Questions and answers on a nanobody for a cytochrome c oxidase subunit

The residue that stands out at this site is a phenylalanine, the only one in the patch, set on a helical surface among small alanines. Nearby lie a leucine, two acids and an arginine, so a binder meets both greasy and charged ground within a short distance. The target is a cytochrome c oxidase subunit from Haptophyta, and the sequence shown may be one domain of it. The binder is a nanobody, which reaches the target through three loops, CDR1, CDR2 and CDR3.

Target sequence: MEVELKTAPVDKRFSNTNQARHCYAFYNAYHQCLHDNDGDTSACFDLKRHYASLCPTKWVESWDEQRENGTYAGPVPGEKKAEAHAH
Starting binder sequence: DVQLVESGGGLVHPGGSLRLSCAASGRTGTILIKGWFRQAPGKDREFVAAINPYVGITYYADSVQGRFTISRDNDKNSVYLQMNSLKPEDTAVYYCAAARRLLSEFRVEDFDYWGRGTQVTVSS

Predicted structure:
């Protein structure tokens, strides 16, 4: 597994570390797929179904809210971060 | 509509190495699994390796585990198969394949797009 967990720390209430890394990776992959396919949800549905089966509902709700508010710390497709360029 | 083009096949002695490339073009964003199959003379096409281009999870047939490495370059819409410690039984036509669905088993019928194949021959 080459994908690293970026913003959602392992929650010890969920003792399954591989599941948490897969959850985060597939959540981000879904949104990258939407970006690459001009928002075509049907083309990306398998990725959504996969993370929905792995991720705690509260994590997804929080990440969705953060993306809507512009505060999501993970990758946001198509967005350039000015501070990343300055490093 | 996706097109796949393989390259890098050839003749090599036992113990040698080859690197196969597969370039994809067209609506490549719909591809959720990319992989390699091979077909030796008189045998069925068999799975070799696969990768999920969005997350990078890799899969290998038991017969190649530890000797072959699949990798991706998403900027070039390409996947690669590094084949080390080649054996005569690796002799086959190698096909690049792509699927629009996530797969847990890698069967020929589950892949939507196929390349034309590239010959790999391992012989003294």

Numbering runs sequentially along each chain as shown. The phenylalanine is target Phe26, the leucine is Leu47, the acids are Asp36 and Asp46, and the arginine is Arg49. Every structure here, and every gain, loss or lack of change, is computed rather than measured. Whether any of these designs really binds is unknown.

At the start, binder Tyr54 in CDR2 lies against target Ala29, Gln32, Cys33 and Leu47 and hydrogen-bonds to Asp36. Val55 and Ile57, also in CDR2, cover Phe26. Leu102 in CDR3 sits on Asp46, Leu47 and His50. In CDR1, Leu32 touches Leu47, and the backbone of Gly29 hydrogen-bonds to Asn37.

1. Q: What does the variant G29F + Y54W + L102N do, with one replacement in each CDR?
A: It is predicted to diminish binding sharply, so the starting design stays as the template. The model finds no dependable placement for the variant, and its new contacts cannot be read. At stake are the Gly29 backbone bond to target Asn37, the broad contact of Tyr54, and the Leu102 contacts around Leu47. One likely factor is that asparagine is polar where leucine met a greasy neighbor, but the three replacements are not separated.

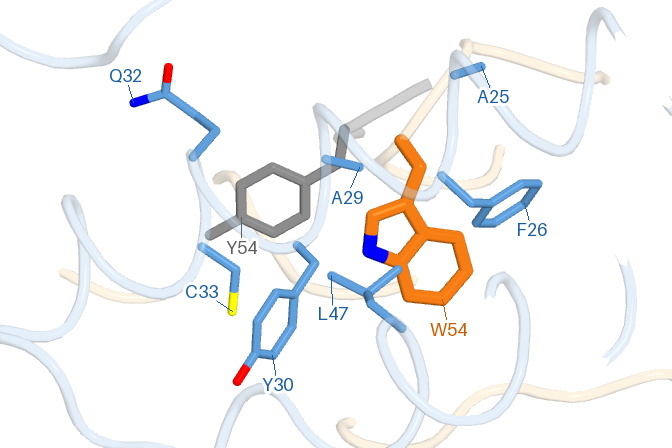
Close-up of Y54W laid onto the earlier design's pose, with the old side chain in gray, the new one in orange and target residues including Phe26, Gln32 and Leu47 in blue. Here and below, any dashes link polar atoms that lie close in one sampled model; the text counts only contacts that most of the models share.

2. Q: How does T30S + N52Y + E105T, spread over CDR1, CDR2 and CDR3, compare with the template?
A: Predicted affinity increases, and this variant becomes the new template. Thr30 only grazed target Asn37 and Ala43, whereas the backbone of Ser30 hydrogen-bonds to Asn37. Asn52 made slight contact with Phe26 and Leu47; Tyr52 now rests on Phe26, plausibly because two aromatic rings suit each other. Position 105 has no lasting target contact before or after. Tyr54 also gains contact with Asp36. The gain belongs to the set, not to any one replacement.

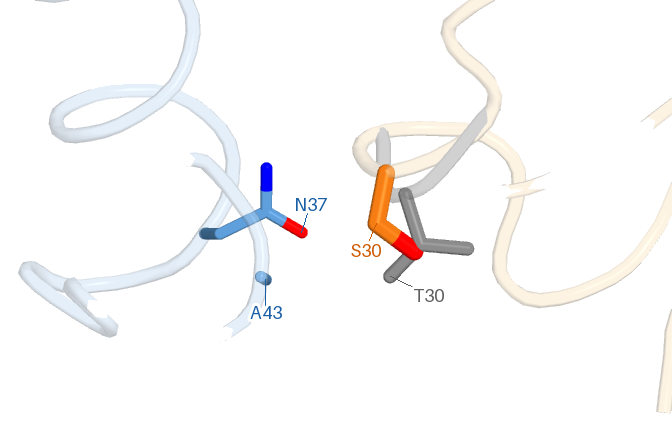
Close-up of T30S, with target residues Asn37 and Ala43.

3. Q: What follows from G29P + Y52E + Y54F, one replacement in CDR1 and two in CDR2?
A: The variant is predicted to diminish binding by a large margin, and the template is kept. No trustworthy pose emerges. In the template, Tyr52 lies on target Phe26, and Tyr54 covers Ala29, Gln32, Cys33 and Asp36 while hydrogen-bonding to Asp36. Phenylalanine keeps the ring of Tyr54 but lacks its hydroxyl, so losing that bond may contribute. Pro29 and Glu52 changed at the same time, so the blame stays shared.

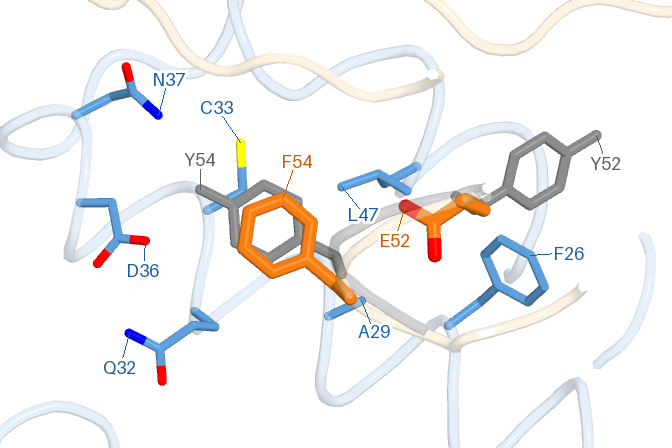
Close-up of Y54F and Y52E laid onto the earlier design's pose, with target residues including Phe26, Gln32 and Asp36.

4. Q: What is the effect of I57S in CDR2 together with R101E in CDR3?
A: Predicted affinity decreases greatly, and the template does not change. The variant's position on the target is left unresolved. Ile57 had covered target His22 and Phe26, and Arg101 had formed a salt bridge with Asp46, despite having the like charge of Arg49 close by. Glutamate reverses the charge facing Asp46, which probably turns attraction into repulsion. Serine is also smaller and more polar than isoleucine, and the pair cannot be told apart.

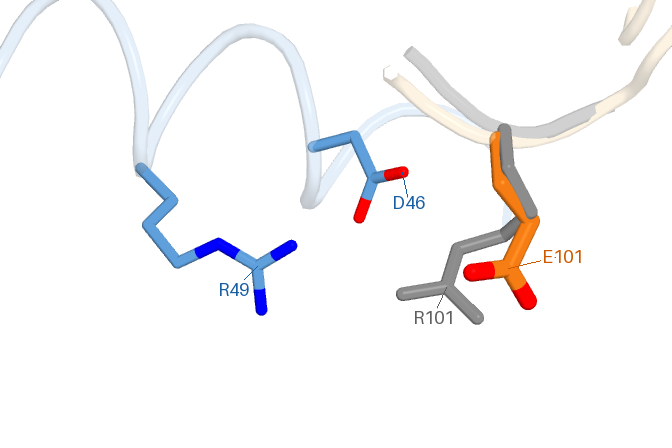
Close-up of R101E laid onto the earlier design's pose, with target residues Asp46 and Arg49.

5. Q: Where does S30T + K34R + Y59R lead, with two replacements in CDR1 and one in CDR2?
A: This variant is predicted to boost binding, and it takes over as the template. The contacts do not explain why. Thr30 goes back to grazing target Asn37 and Ala43, without the backbone hydrogen bond that Ser30 made. Positions 34 and 59 have no steady target contact before or after, and Tyr52 no longer rests on Phe26. The visible interface shrinks a little while the prediction improves, so the cause remains open.

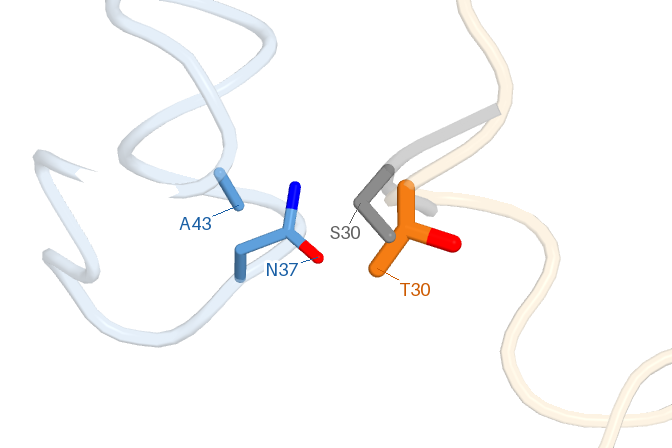
Close-up of S30T, with target residues Asn37 and Ala43.

6. Q: What becomes of the template with G29T + Y54L + L102K, again one replacement per CDR?
A: Binding is predicted to diminish severely, and the template stands. The model cannot place this variant reliably. Gly29 gives up its place at target Asn37, Tyr54 its contacts around Gln32 and Cys33, and Leu102 its cover over Phe26, Asp46, Leu47 and His50. Leucine has no hydroxyl with which to replace the Tyr54 hydrogen bond to Asp36, a probable part of the loss. The other two replacements may matter as much.

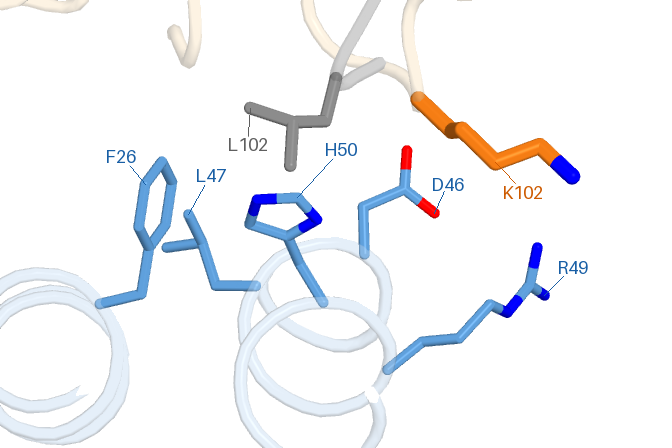
Close-up of L102K laid onto the earlier design's pose, with target residues including Phe26, Asp46 and Leu47.

7. Q: And if V55A in CDR2 is paired with L102K in CDR3?
A: Predicted affinity again decreases by a large amount, leaving the template in place. No firm pose is available for comparison. Val55 had rested on target Ala25 and Phe26, and Leu102 on Phe26, Asp46, Leu47 and His50, with a backbone hydrogen bond to Asp46. Lysine brings a charge to a spot where leucine met greasy side chains, which may be unfavorable. Alanine also offers less surface than valine, so the fault cannot be assigned.

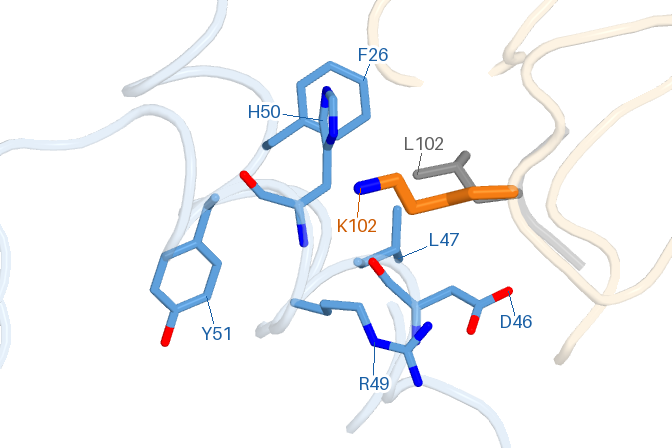
Close-up of L102K laid onto the earlier design's pose, with target residues including Phe26, Leu47 and Arg49.

8. Q: Do I33T in CDR1 and A99S in CDR3 alter the prediction?
A: Yes: the variant is predicted to boost binding, and it becomes the template from here. Neither position has a lasting contact with the target, before or after. The visible difference is at Tyr54, which now also lies against target Leu47. An indirect effect through the binder's own packing is possible, but the contacts do not show it, and the two replacements are not tested apart.

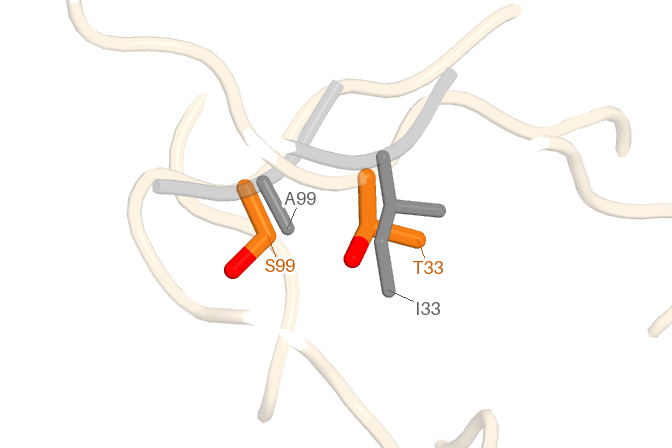
Close-up of I33T and A99S, with no target residue close enough to be drawn.

9. Q: How does T30V + L32F + L102V fare, with two replacements in CDR1 and one in CDR3?
A: It is predicted to diminish binding strongly, so the template remains. The variant has no settled pose. Thr30 had only brushed target Asn37, but Leu32 had lain against Leu47, and Leu102 had covered Phe26, Asp46, Leu47 and His50. All three new side chains are hydrophobic, so a change in size may be the trouble: phenylalanine is larger than leucine and valine smaller. Which replacement matters most is unknown.

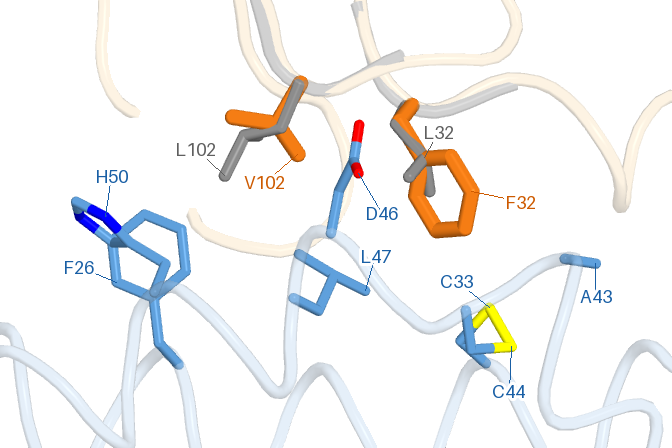
Close-up of L102V and L32F laid onto the earlier design's pose, with target residues including Phe26, Leu47 and His50.

10. Q: What does G29Y in CDR1 do alongside R101H + L102Y in CDR3?
A: Predicted affinity decreases heavily, and the template is unchanged. The modelled complex is too uncertain for its contacts to be read. The template had a backbone bond from Gly29 to target Asn37, a salt bridge from Arg101 to Asp46, and Leu102 resting on Phe26 and Leu47. Glycine has no side chain, so a bulky tyrosine there may crowd the contact. With three replacements, that is only one candidate.

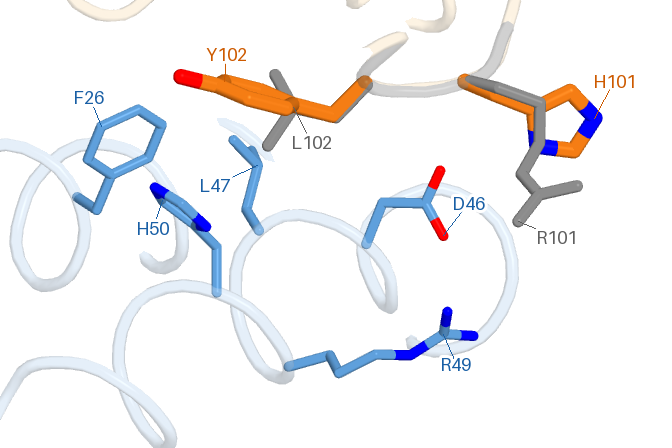
Close-up of L102Y and R101H laid onto the earlier design's pose, with target residues including Phe26, Asp46 and Arg49.

11. Q: What happens with G29D in CDR1 and L102P in CDR3?
A: The variant is predicted to diminish binding by a wide margin, and the template is retained. Here the binder takes up a different pose. The backbone of Asp29 hydrogen-bonds to target Arg21 instead of Asn37. Pro102 lies on Ala25, Phe26 and Ala29, away from its former neighbors Asp46, Leu47 and His50. Proline is more rigid than leucine, which may help to shift the loop, although Asp29 could equally be involved.

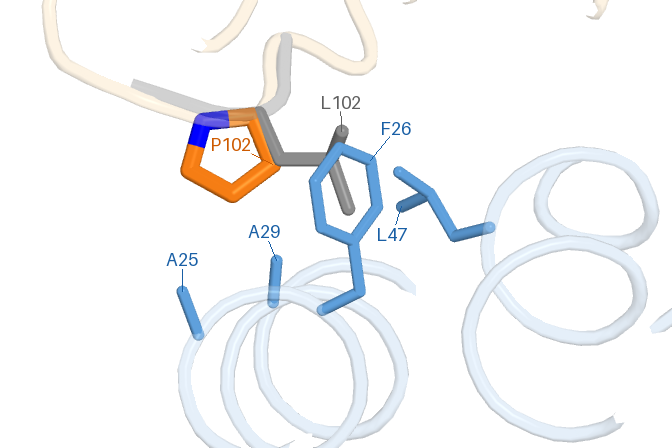
Close-up of L102P with the old binder laid onto the new pose, and target residues Ala25, Phe26, Ala29 and Leu47.

12. Q: What is the result of R101S + L102H, two neighbors in CDR3?
A: Predicted affinity decreases, clearly, and the template holds. The pose can still be read. Ser101 scarcely meets target Asp46, and the salt bridge is gone. His102 keeps the backbone hydrogen bond to Asp46 and still rests on Phe26, Asp46 and His50, but it loses Leu47. Serine carries no charge to pair with Asp46, a likely share of the loss, while the missing Leu47 contact may account for the rest.

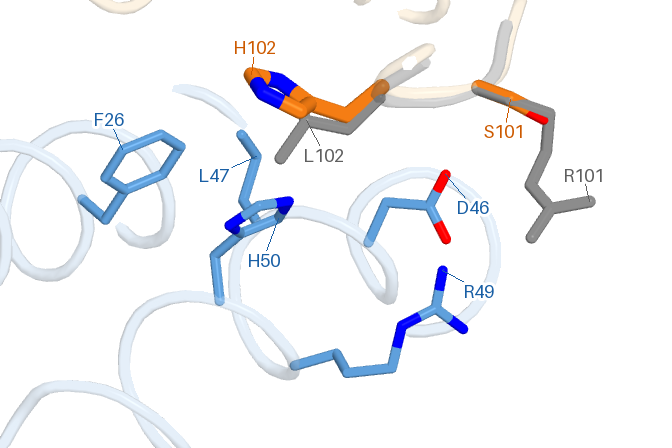
Close-up of L102H and R101S, with target residues including Phe26, Asp46 and Leu47.

13. Q: How does L32V in CDR1 combine with Y54W in CDR2?
A: Together they are predicted to diminish binding greatly, and the template stays. No pose can be relied on. Leu32 and Tyr54 both touch target Leu47, and Tyr54 also spans Ala29, Gln32 and Cys33 and hydrogen-bonds to Asp36. Tryptophan is aromatic like tyrosine but larger and without the hydroxyl, so an aromatic ring alone may not be enough. Val32, shorter than leucine, could add to the loss.

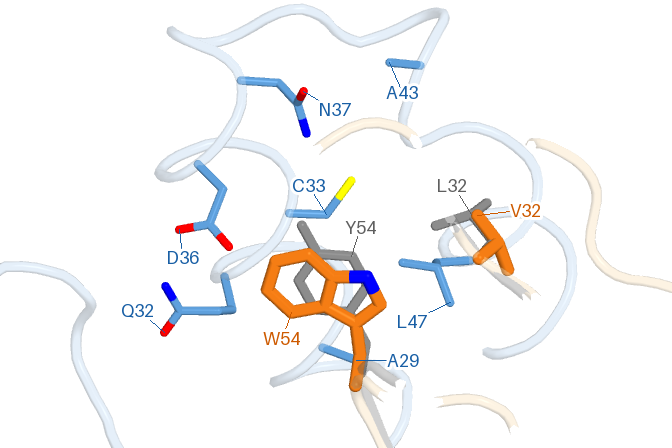
Close-up of Y54W and L32V laid onto the earlier design's pose, with target residues including Gln32, Asp36 and Leu47.

14. Q: What does Y54L in CDR2 do in company with L102I in CDR3?
A: Predicted affinity decreases by a large amount, and the template goes forward unaltered. The variant's placement stays unclear, so the contacts of Tyr54 with target Gln32, Cys33 and Asp36 and those of Leu102 with Phe26 and Leu47 cannot be assumed to survive. Isoleucine is about as greasy as leucine but branches differently, so if position 102 contributes, shape may be the reason. Leu54 may be responsible instead.

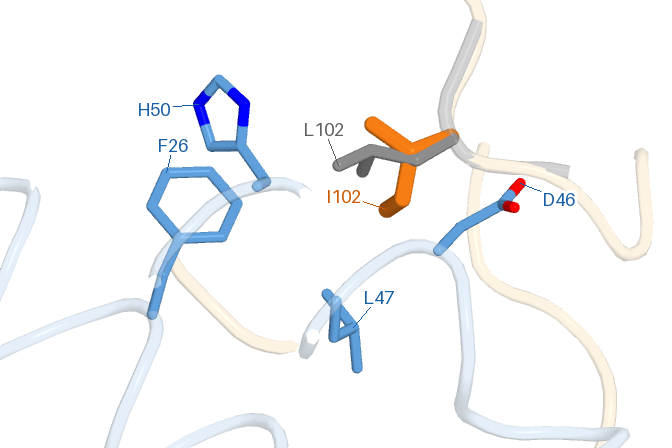
Close-up of L102I laid onto the earlier design's pose, with target residues Phe26, Asp46, Leu47 and His50.

15. Q: What comes of V55W in CDR2 with R100Y + R101H in CDR3?
A: This variant is predicted to diminish binding markedly, far below the template, which is kept. Its pose is not dependable. Val55 had sat on target Ala25 and Phe26, Arg100 had only skimmed Asp46, and Arg101 had held Asp46 through a salt bridge. Tryptophan is much larger than valine and may not fit the same space. The two lost arginines are equally open to suspicion.

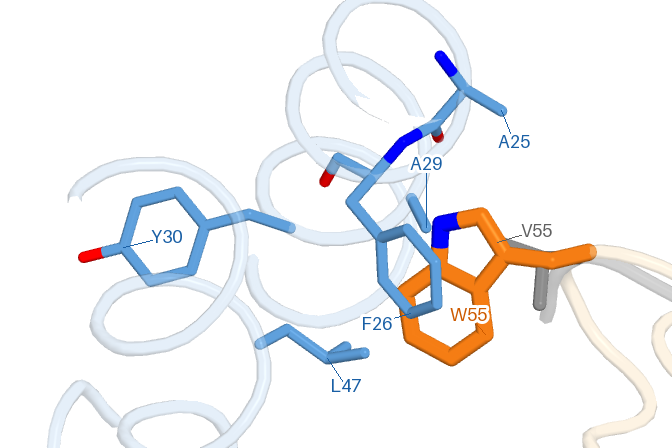
Close-up of V55W laid onto the earlier design's pose, with target residues including Ala25, Phe26 and Ala29.

16. Q: How does T30N in CDR1 with V55E + I57S in CDR2 turn out?
A: Predicted affinity decreases steeply, and the template is untouched. Again the model gives no secure placement. Val55 on target Ala25 and Phe26, and Ile57 on His22 and Phe26, had formed the greasy cover over this part of the site. Glutamate puts a negative charge there and serine a small polar group, so a loss of hydrophobic contact is the likeliest reading. Thr30 had made only slight contact with Asn37.

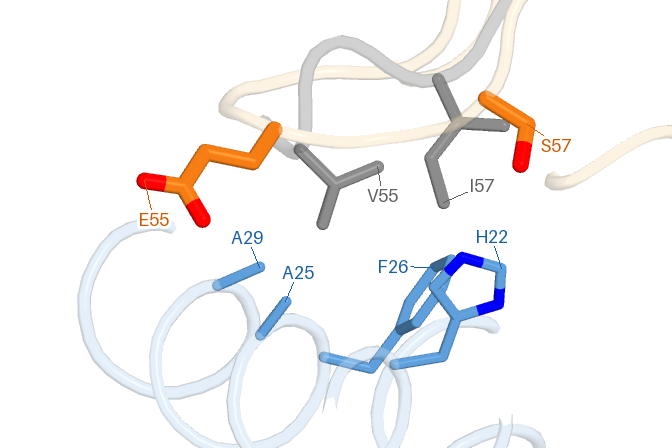
Close-up of V55E and I57S laid onto the earlier design's pose, with target residues His22, Ala25, Phe26 and Ala29.

17. Q: What is seen with Y54L in CDR2 and R101Q in CDR3?
A: Binding is predicted to diminish profoundly, and the template persists. This time the contacts are legible. Leu54 still rests on target Ala29 and Cys33, but it loses Gln32, Leu47 and the hydrogen bond to Asp36. Gln101 hardly reaches Asp46, and the salt bridge disappears. Leucine lacks the ring and hydroxyl of tyrosine, which fits the narrower contact. Both losses come together, so neither can be weighed alone.

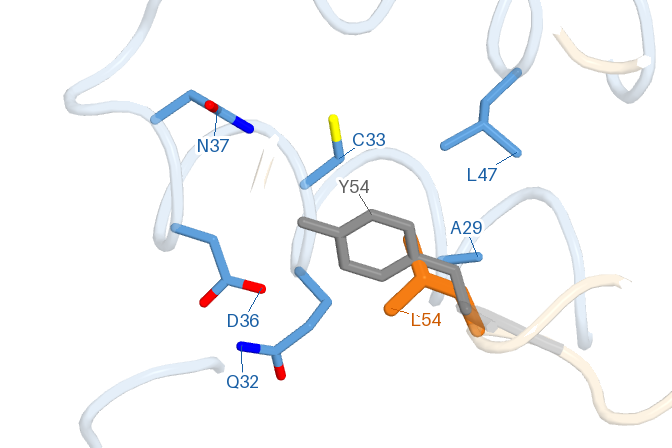
Close-up of Y54L, with target residues including Gln32, Asp36 and Leu47.

18. Q: What do P53T in CDR2 and S99A + T105R in CDR3 change?
A: Predicted affinity decreases, plainly though not drastically, and the template is kept. None of the three positions has a steady target contact before or after, so the contacts offer no explanation. S99A undoes a replacement that the template had gained together with I33T, but the other two changes prevent any verdict on Ser99 itself.

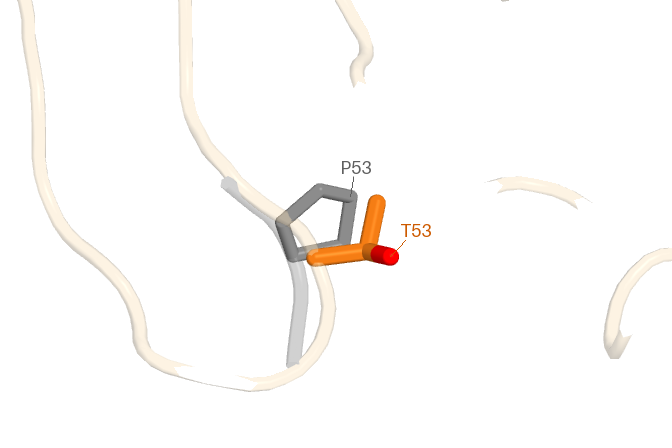
Close-up of P53T, with no target residue close enough to be drawn.

The best design is therefore the template formed by I33T + A99S. Relative to the start it carries N52Y, E105T, K34R, Y59R, I33T and A99S, while position 30 is threonine again. It is predicted to bind far better than the starting design.

Final binder sequence: DVQLVESGGGLVHPGGSLRLSCAASGRTGTILTRGWFRQAPGKDREFVAAIYPYVGITRYADSVQGRFTISRDNDKNSVYLQMNSLKPEDTAVYYCAASRRLLSTFRVEDFDYWGRGTQVTVSS

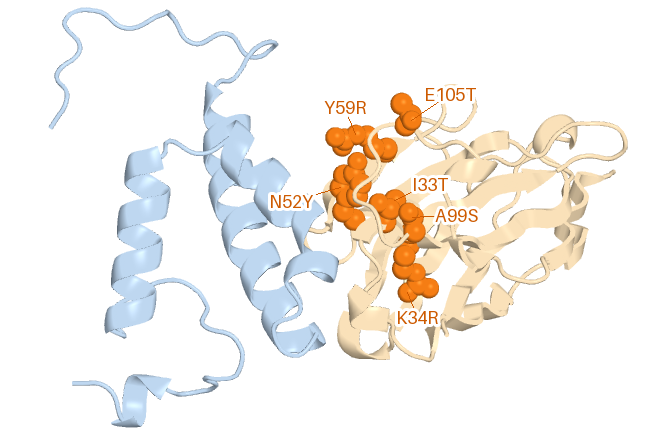
The whole final complex, with the target in pale blue, the binder in pale orange and the side chains that differ from the start as orange spheres.

What does this target want from a binder? The predictions favor a tyrosine at 54, lying across Ala29, Gln32, Cys33 and Leu47 and hydrogen-bonding to Asp36; every variant with Trp, Phe or Leu there falls far behind. They favor medium-sized greasy side chains over Phe26: valine at 55, where Ala, Trp and Glu all accompany large losses, and isoleucine at 57, where only serine is tried. Leucine at 102 suits the ground between Phe26 and Leu47, and none of its replacements improves the prediction, whether polar, charged, bulky or merely reshaped. Leucine at 32, against Leu47, also looks worth keeping.

Arginine at 101 is favored for its charge pairing with Asp46; Glu, His, Ser and Gln all come with losses. Glycine at 29 is favored where the backbone meets Asn37, and every side chain added there accompanies a large loss. All these losses come from combined replacements, so each position's own share is uncertain.

The predicted gains come from sets of replacements largely away from these anchors, and mostly without a contact to explain them. The predictions therefore favor holding the anchors fixed, avoiding misplaced charge or bulk over Phe26 and Leu47, and exploring the positions around them, ideally one at a time.